Scientist: The target is 6,7-dimethyl-8-ribityllumazine synthase, and the binder is a 92-residue minibinder.
Target sequence: MMGKVFEGNLVGTGLKVGIVTARFNEFITSKLLGGAEDALKRHGVEENDIEVAWVPGAFEIPLIAKKMAESGKYDAVLTLGTVIRGSTPHFDYVCNEVAKGVGSLSLTTGIPVIFGVLTTDTIEQAIERAGTKAGNKGYETAVGAIEMANLCKGIS
Starting binder sequence: EALSAAERFRREANEVLQDLVDVYLERNGSDETREEVLRILQRLADIVQRFSGDDADARRIAQAIHDIMASFAKNGDAKEVVAEVLRLFQFH

The two are predicted to dock like this:
């Protein structure tokens, strides 16, 4: 006989969501933000309960995500950005540092902090992940945040 | 109170760049797609020229857009052209 199974539903009613968005490659990242906002609204999150902070680039994401997560104001925090491999050898370092910085925040703050940063070898790959609902990384990130926020509430 | 020229440029350019992303994602190969791409590229070039003043980098970008348009009108793949133009802006 199996014990209780916890699952997070996708009902966003009553959730407060913070979003950290990196301005670098803004024309792609704006599509990620649009996808995230669309997903949140379609799942019942009120527009006034969605707050967005813009930062210059992906490297600045962990600091502001930490401030939002520690504020006690949000049920989940999304991180959105677009990092495309350039000619410099620093691409892997930036991507790893951002992923590590964001990844640690859920453990230290106790709320979902969701990694929604595109890290691609080409601009074409990034564009294809910023498209319509089913393929939009921002949309997927927001749906995951709703699920995780509700799962966390159910276990507490 | 009024947005700076740089802020106005950024907003106008990003709106048009997002339109190019939408065209890229539609994956239509029709003559209508070609005409639409050329119209959007002309809008982008006009924005860059309007805000360029004496900025050599802005003039270089506007010229690059026009060169891409000329090549595309003659013989080009819409997705490749859109990607090439978007690459001009990925570091700005």
């Amino acid at each position: 006989m199996m014990g209780k199974v916890f699952e997070g539903n996708l009902v966003g009613t009553g959730l407060k969501v913070g979003i950290v968005t990196a301005r670098f490659n803004e024309f792609i990242t704006s599509k990620l933000l649009g996808g995230a906002e669309d997903a949140l609204k379609r799942h019942g999150v009120e527009e006034n309960d969605i707050e967005v902070a813009w930062v210059p680039g992906a490297f600045e994401i962990p600091l502001i995500a930490k401030k939002m997560a520690e504020s006690g104001k949000y049920d989940a925090v999304l991180t959105l950005g677009t990092v495309i491999r350039g000619s410099t050898p620093h691409f892997d370092y930036v991507c790893n540092e951002v992923a590590k910085g964001v990844g640690s925040l859920s453990l230290t703050t106790g709320i979902p902090v969701i990694f929604g940063v595109l890290t691609t070898d080409t601009i074409e790959q990034a564009i294809e992940r910023a498209g319509t609902k089913a393929g939009n990384k921002g949309y997927e990130t927001a749906v995951g945040a709703i699920e995780m926020a509700n799962l966390c509430k159910g276990i507490s | 109170e009024a947005l700076s020229a740089a802020e106005r440029f950024r907003r106008e350019a990003n709106e048009v760049l997002q339109d190019l992303v939408d065209v890229y994602l539609e994956r239509n190969g029709s003559d209508e797609t070609r005409e639409e791409v050329l119209r959007i590229l002309q809008r982008l070039a006009d924005i860059v020229q309007r805000f360029s003043g004496d900025d050599a980098d802005a003039r270089r970008i506007a010229q690059a857009i026009h060169d891409i348009m000329a090549s595309f009108a003659k013989n080009g793949d819409a997705k490749e052209v859109v990607a090439e133009v978007l690459r001009l802006f990925q570091f700005h």
Every structure and outcome we discuss is a model's prediction, and none has been tested at the bench. The first step makes three substitutions in the binder's helix 1: R10K, Q18D and Y24T. What happens to binding in this variant?

Colleague: It likely goes down, and by a lot. In the starting design, R10 forms a salt bridge with the target's E26 but also sits near its like-charged R23. Q18 lies against F27 and K31, and Y24 covers E124, I127 and E128. The variant has no reliable predicted placement, so there are no new contacts to read. One plausible factor is that threonine offers much less surface than tyrosine, but the three changes can't be separated. The starting design stays the incumbent.

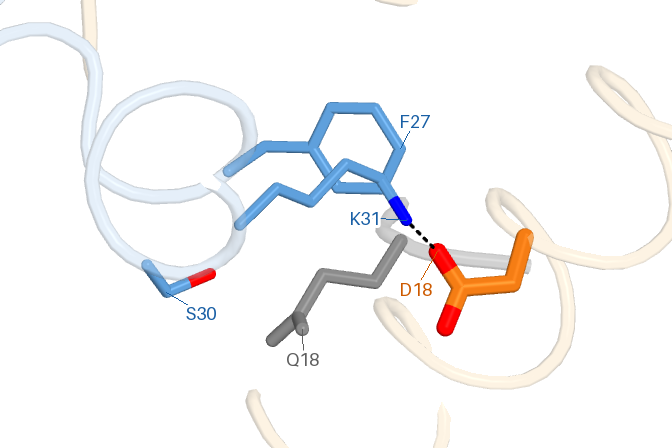
Close-up of the substitution Q18D, with the old side chain in gray, the new one in orange and the target's F27, S30 and K31 in blue. These views use one predicted model apiece and draw its polar contacts as dashes; the text follows the consensus of the predictions, so the two can differ.

Scientist: The next step combines L25V in helix 1, L86N in helix 4 and F91W in the loop near the binder's C-terminus. We would like to know whether this variant should be considered a downgrade from the incumbent.

Colleague: Yes, a large predicted downgrade. In the incumbent, L25 packs against the target's I127 and G131, L86 against F27, and F91 only grazes F24. Again the model can't place the variant with confidence. Asparagine is polar where leucine met the aromatic F27, which may contribute, though the other two changes could matter as well. The incumbent stands.

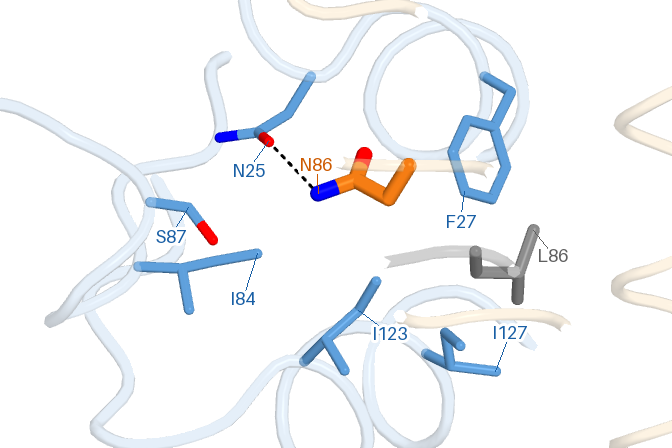
Close-up of the substitution L86N, with the target's N25, F27, I84, S87, I123 and I127.

Scientist: Now Q18A and Y24D in helix 1, with K79Q in helix 4. In what direction, if any, would they move binding to the target?

Colleague: Downward, strongly, in the prediction. Q18 and Y24 hold the contacts already described, while K79 makes only a slight contact with the target's E128. No trustworthy pose comes back for the variant. Y24D would put a negative charge near the target's E124 and E128, a likely source of repulsion, but the step doesn't isolate it. The incumbent is unchanged.

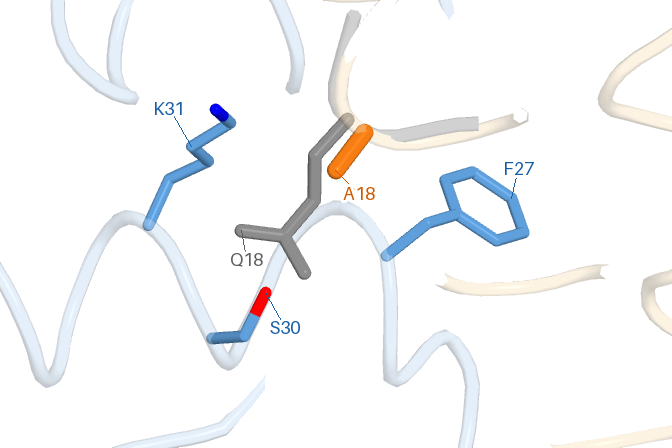
Close-up of the substitution Q18A, with the target's F27, S30 and K31.

Scientist: This step takes R10K and Q18M in helix 1 together with A83I in helix 4. What happens to binding in this variant?

Colleague: It likely stays put. K10 loses the arginine's steady contact with the target's E26. M18 still lies against F27 and K31, as the glutamine did. I83 keeps the alanine's contact with E124 and adds I123, and the binder's Q90 now reaches S87 and I123. The gains may offset the lost salt bridge. With no predicted improvement, the incumbent is kept.

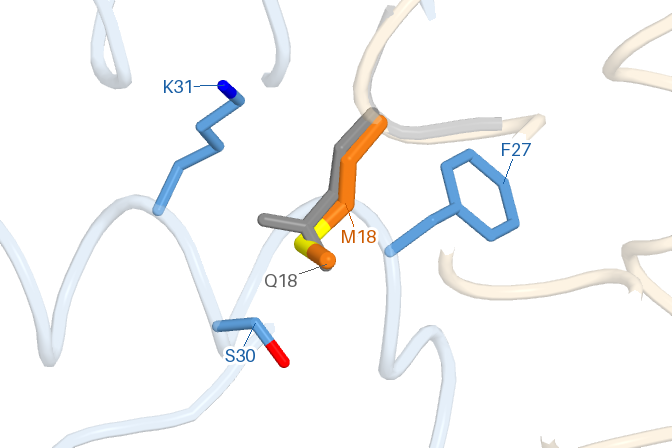
Close-up of the substitution Q18M, with the target's F27, S30 and K31.

Scientist: Next come R10N in helix 1, and A83W and L86V in helix 4. Should this variant be considered a downgrade from the incumbent?

Colleague: Yes, a large one by prediction. The incumbent has R10 paired with the target's E26, A83 against E124 and L86 against F27. The variant has no dependable pose. Tryptophan is far bulkier than alanine, so crowding at 83 is one possible cause, but asparagine's missing charge and valine's smaller size are candidates too. The incumbent remains.

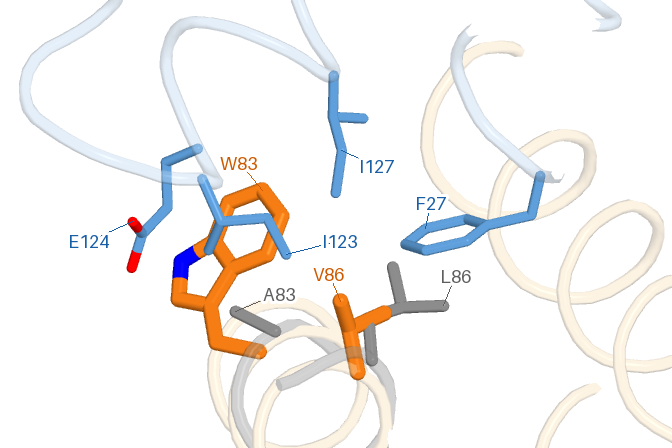
Close-up of the substitutions L86V and A83W, with the target's F27, I123, E124 and I127.

Scientist: H92Q is a single substitution at the binder's last residue, in the C-terminal loop. In what direction, if any, would it move binding?

Colleague: Upward, in the prediction. H92 has no steady contact with the target, and Q92 gains only a light touch on F24. That is too little to explain the improvement, so the cause stays open. The H92Q design becomes the incumbent.

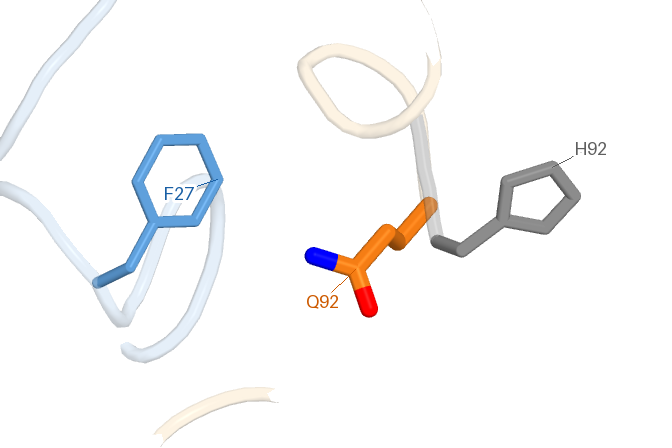
Close-up of the substitution H92Q, with the target's F27.

Scientist: On that design, the next step makes L17P and V21I in helix 1 and A83S in helix 4. What happens to binding in this variant?

Colleague: It likely goes down, by a wide margin. L17 packs on the target's F27, V21 on K31 and A83 on E124, and the variant has no confident placement to compare. Proline tends to disrupt the middle of a helix, so L17P is a reasonable suspect, though not an isolated one. The H92Q design stays the incumbent.

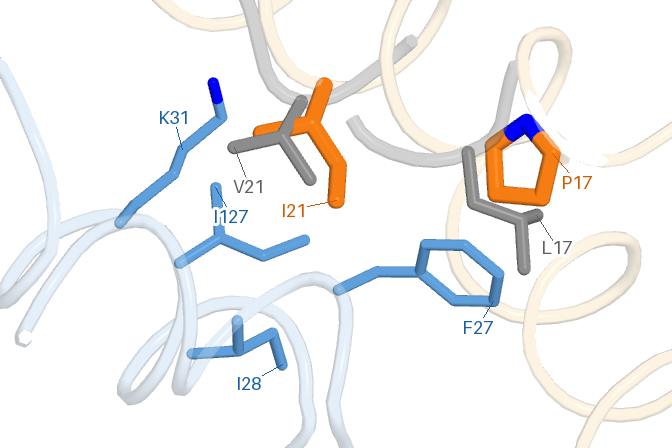
Close-up of the substitutions V21I and L17P, with the target's F27, I28, K31 and I127.

Scientist: Now L17I in helix 1, F89Y in helix 4 and F91W in the C-terminal loop. Would this variant be a downgrade from the incumbent?

Colleague: Yes, and a large one, as predicted. In the incumbent, L17 rests on the target's F27, F89 lightly touches N25 and F27, and F91 packs on G86. The model finds no convincing pose for the variant. All three replacements are fairly conservative, and the contacts don't show which one does the damage. The incumbent holds.

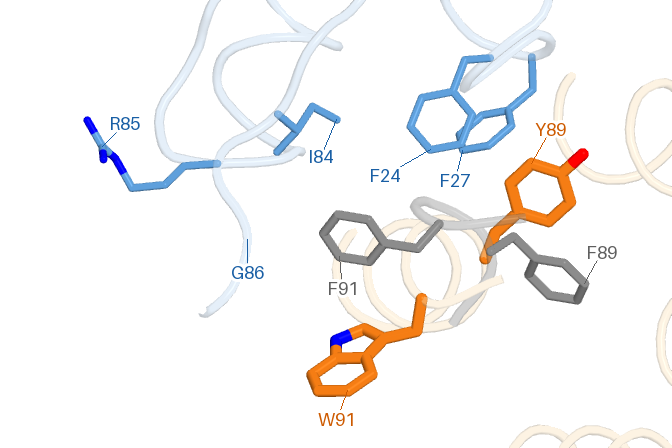
Close-up of the substitutions F91W and F89Y, with the variant laid onto the earlier design's pose and the target's F24, F27, I84, R85 and G86.

Scientist: Q18M returns, this time alone. In what direction, if any, would it move binding to the target?

Colleague: No direction; it's expected to stay put. M18 keeps the glutamine's contacts with the target's F27 and K31 and adds S30. Nearby, the binder's N14 gives up its hydrogen bond to E26 and packs on F27 instead. Methionine is about as long as glutamine, which may be why it covers the same surface. The incumbent is retained.

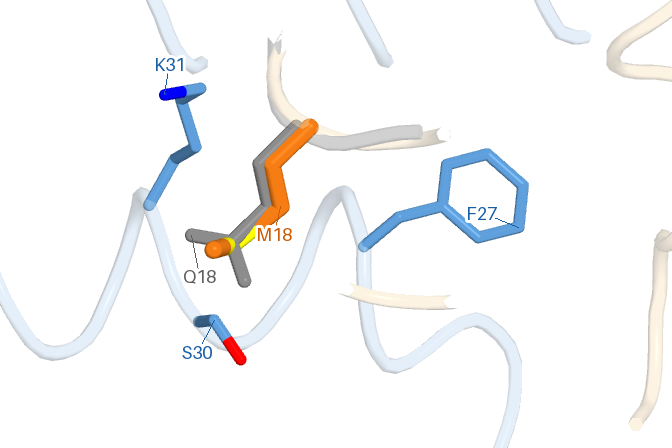
Close-up of the substitution Q18M, with the target's F27, S30 and K31.

Scientist: L86T is also a lone substitution, in helix 4. What happens to binding in this variant?

Colleague: It likely goes down, and sharply. L86 packs on the target's F27, and with threonine the model no longer gives a reliable pose. Threonine is smaller and more polar, so it probably makes a poorer partner for that aromatic ring. Because nothing else changes, the predicted loss belongs to this substitution. The incumbent stays.

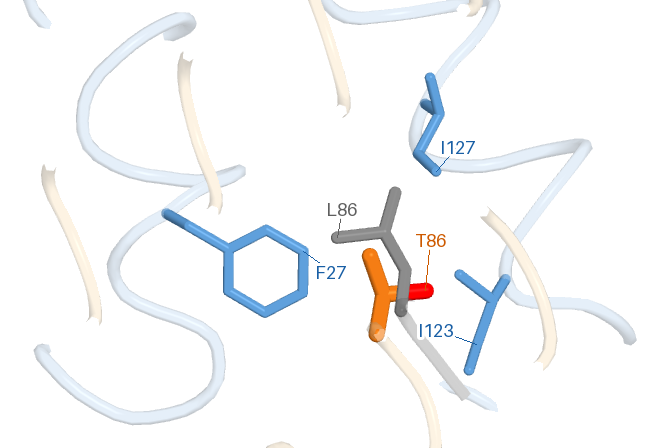
Close-up of the substitution L86T, with the target's F27, I123 and I127.

Scientist: The next step has three changes in helix 1: Q18V, D22N and Y24L. Is this variant a downgrade from the incumbent?

Colleague: Yes, a large predicted downgrade, and this time there is a pose to read. V18 only brushes the target's F27 and S30, losing K31. N22 keeps a hydrogen bond to K31 but not the aspartate's salt bridge. L24 still packs on I127 but loses E124 and E128, including the tyrosine's hydrogen bond to E128. R10 also lets go of E26. V21 gains I127, which seems not to compensate for the lost charged and polar contacts. The incumbent stands.

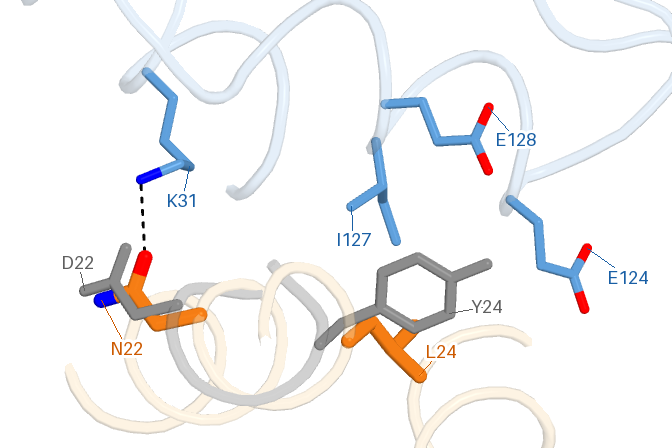
Close-up of the substitutions Y24L and D22N, with the target's K31, E124, I127 and E128.

Scientist: Now V21I and L25H in helix 1, with F91Q in the C-terminal loop. In what direction, if any, would they move binding?

Colleague: Upward, by prediction. V21 touches only the target's K31, while I21 also reaches F27, I28 and I127. H25 keeps the leucine's packing on I127 and G131, adds E128, and its side chain hydrogen-bonds to the backbone of I127. Q91 leaves G86, packs on F24 and bonds with N25 through both its side chain and its backbone. Some contacts go, including Y24's packing on E124. The larger isoleucine and the new polar contacts plausibly help, but their shares are unknown. This variant becomes the incumbent.

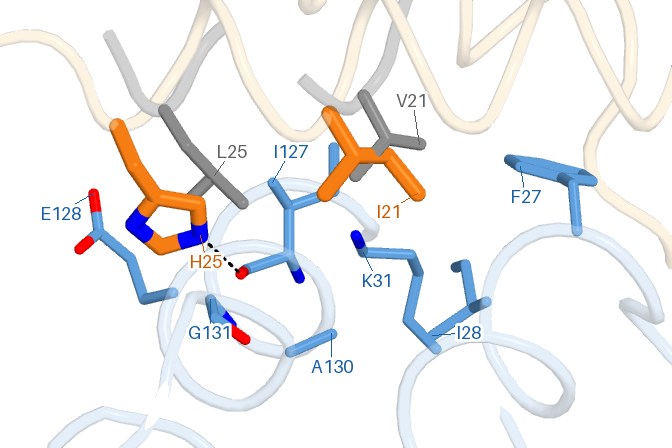
Close-up of the substitutions L25H and V21I, with the target's F27, I28, K31, I127, E128, A130 and G131.

Scientist: From there, the step is L86A and F89L in helix 4, plus Q90K in the loop after it. What happens to binding in this variant?

Colleague: It likely goes down, again by a lot. L86 packs on the target's F27 and I127, and A86 keeps only F27. F89 packs on F27, while L89 has no steady contact. K90 trades the glutamine's packing on I123 for a faint touch on G86 and S87. K79 and V82 pick up contacts with E124 and I127, but the smaller side chain at 86 and the missing aromatic ring at 89 may cost more. The incumbent remains.

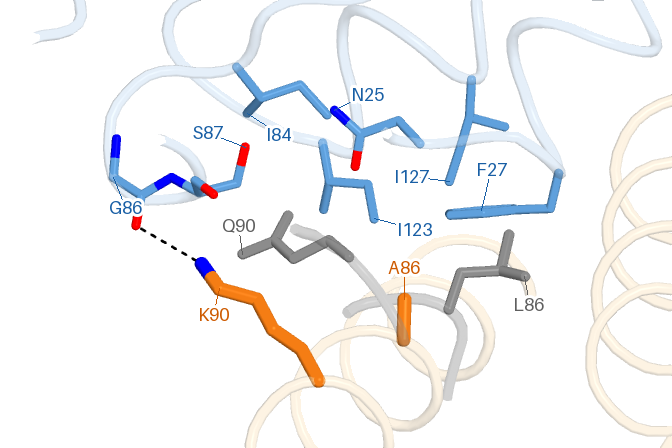
Close-up of the substitutions L86A and Q90K, with the target's N25, F27, I84, G86, S87, I123 and I127.

Scientist: Next are N14Q and H25M in helix 1, with R87G in helix 4. Should this variant be considered a downgrade?

Colleague: Yes, a large one in the prediction. N14 hydrogen-bonds to the target's E26 and packs on E26 and F27, H25 holds the I127 backbone, and R87 packs on I123 and forms a salt bridge with E124. No confident pose emerges for the variant. Glycine has no side chain to replace that charge, which may matter, but the three effects are entangled. The incumbent is kept.

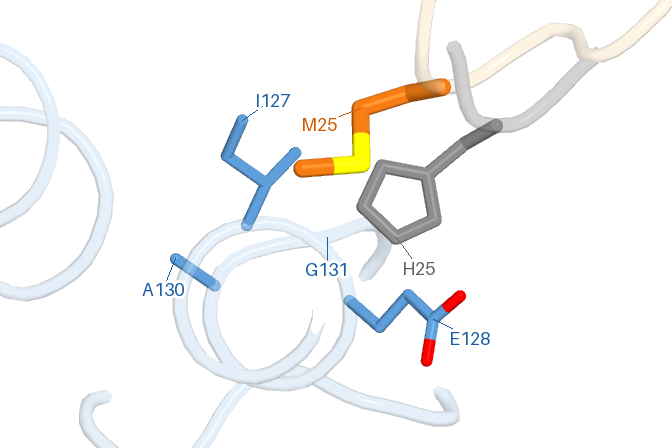
Close-up of the substitution H25M, with the target's I127, E128, A130 and G131.

Scientist: E1S changes the binder's first residue, in a loop. In what direction, if any, would it move binding to the target?

Colleague: No direction; it's predicted to stay put. Neither E1 nor S1 has a steady contact with the target, which fits the flat result. The incumbent is unchanged.

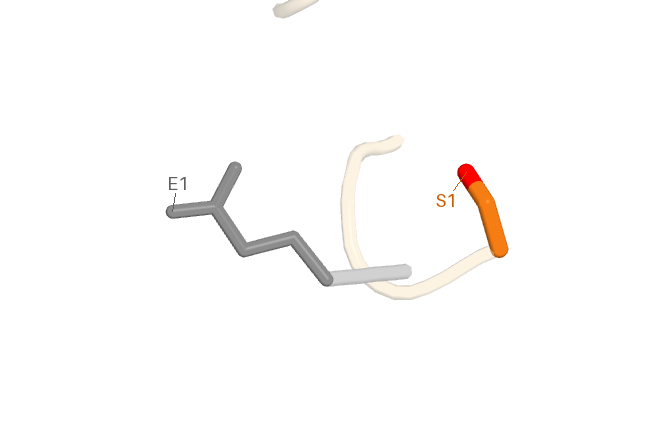
Close-up of the substitution E1S, with the old binder laid onto the new pose and no target residue close enough to be drawn.

Scientist: This step joins S4T in the N-terminal loop, L86A in helix 4 and Q92H in the C-terminal loop. What happens to binding?

Colleague: It likely goes down, by a large amount. A86 still packs on the target's F27 but swaps I127 for I123. H92 loses Q92's contacts with R85 and G86, including a side-chain hydrogen bond to the R85 backbone, and Q91 drops both its bonds with N25. Residue 4 touches nothing on the target either way. The lost loop contacts and the smaller side chain at 86 probably both count. The incumbent stays.

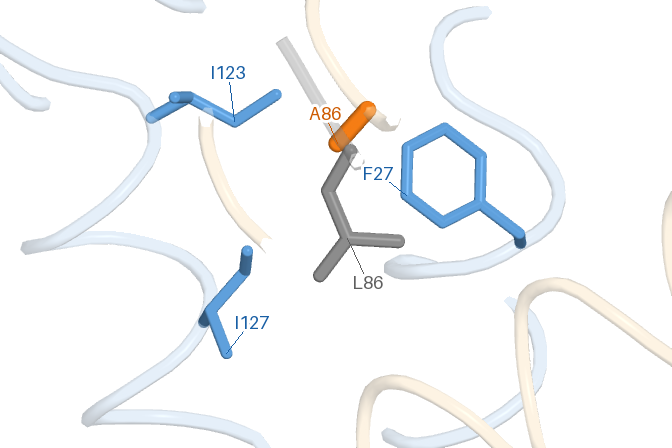
Close-up of the substitution L86A, with the target's F27, I123 and I127.

Scientist: Now V48S in helix 2, A73R in helix 3 and E84K in helix 4. Is this variant a downgrade from the incumbent?

Colleague: No, a predicted upgrade. None of the three residues has a steady contact with the target, before or after. Elsewhere, N14 exchanges its hydrogen bond to E26 for bonds to S30 and the backbone of F27, while R11 comes close to the like-charged R23. Those shifts don't clearly explain the gain. This variant becomes the incumbent.

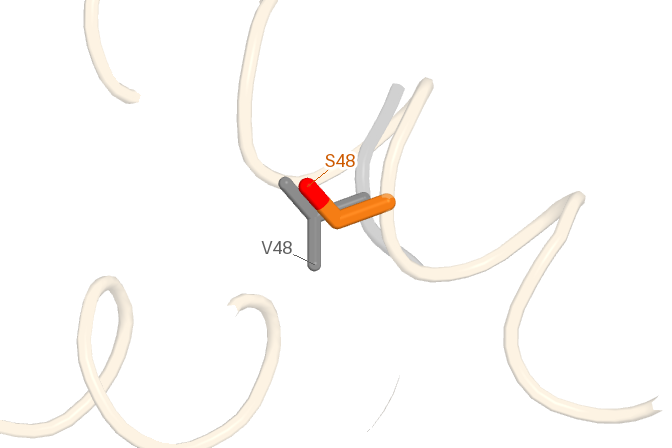
Close-up of the substitution V48S, with no target residue close enough to be drawn.

Scientist: Which design finishes as the overall best, and what does it carry?

Colleague: That last variant does. It has H92Q, V21I, L25H, F91Q, V48S, A73R and E84K, and is predicted to bind far better than the starting design.
Final binder sequence: EALSAAERFRREANEVLQDLIDVYHERNGSDETREEVLRILQRLADISQRFSGDDADARRIAQAIHDIMASFRKNGDAKEVVAKVLRLFQQQ

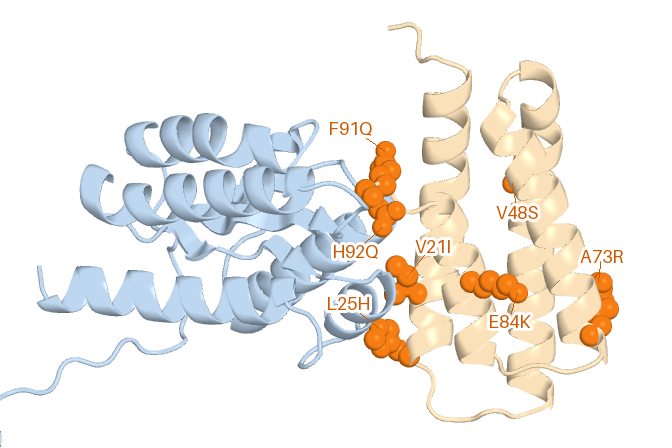
The whole final complex, with the target in pale blue, the binder in pale orange and the side chains that differ from the start shown as orange spheres.

Scientist: So what does this target want from a binder?

Colleague: The predictions favor two helices and a short C-terminal loop gathered around the target's F27, I123 and I127, with charged residues around them. L86 has the clearest support: threonine alone is predicted to be very costly, and every step with asparagine, valine or alanine there also falls sharply. L17 belongs on F27 too, though its proline and isoleucine variants were only tried in company.

At 21, isoleucine reaches more of the target than valine and appears in both a falling and a rising combination. At 18, a long side chain suits the surface: glutamine and methionine look interchangeable, while aspartate, alanine and valine appear only in losing mixtures.

For charge, the final model pairs R11 with E26, D22 with K31 and R87 with E124, so keeping those pairs is sensible. Y24 combines packing with a hydrogen bond to E128, and threonine, aspartate and leucine there all come with large predicted losses, never in isolation. Histidine at 25 and glutamines at 91 and 92 supply polar contacts to the target's backbone.

The things to avoid are a small or polar residue at 86 and, more tentatively, proline at 17, tryptophan at 91 and loss of the charge at 87. Residues away from the interface deserve attention too, since the final gain comes from three of them for reasons the contacts leave open.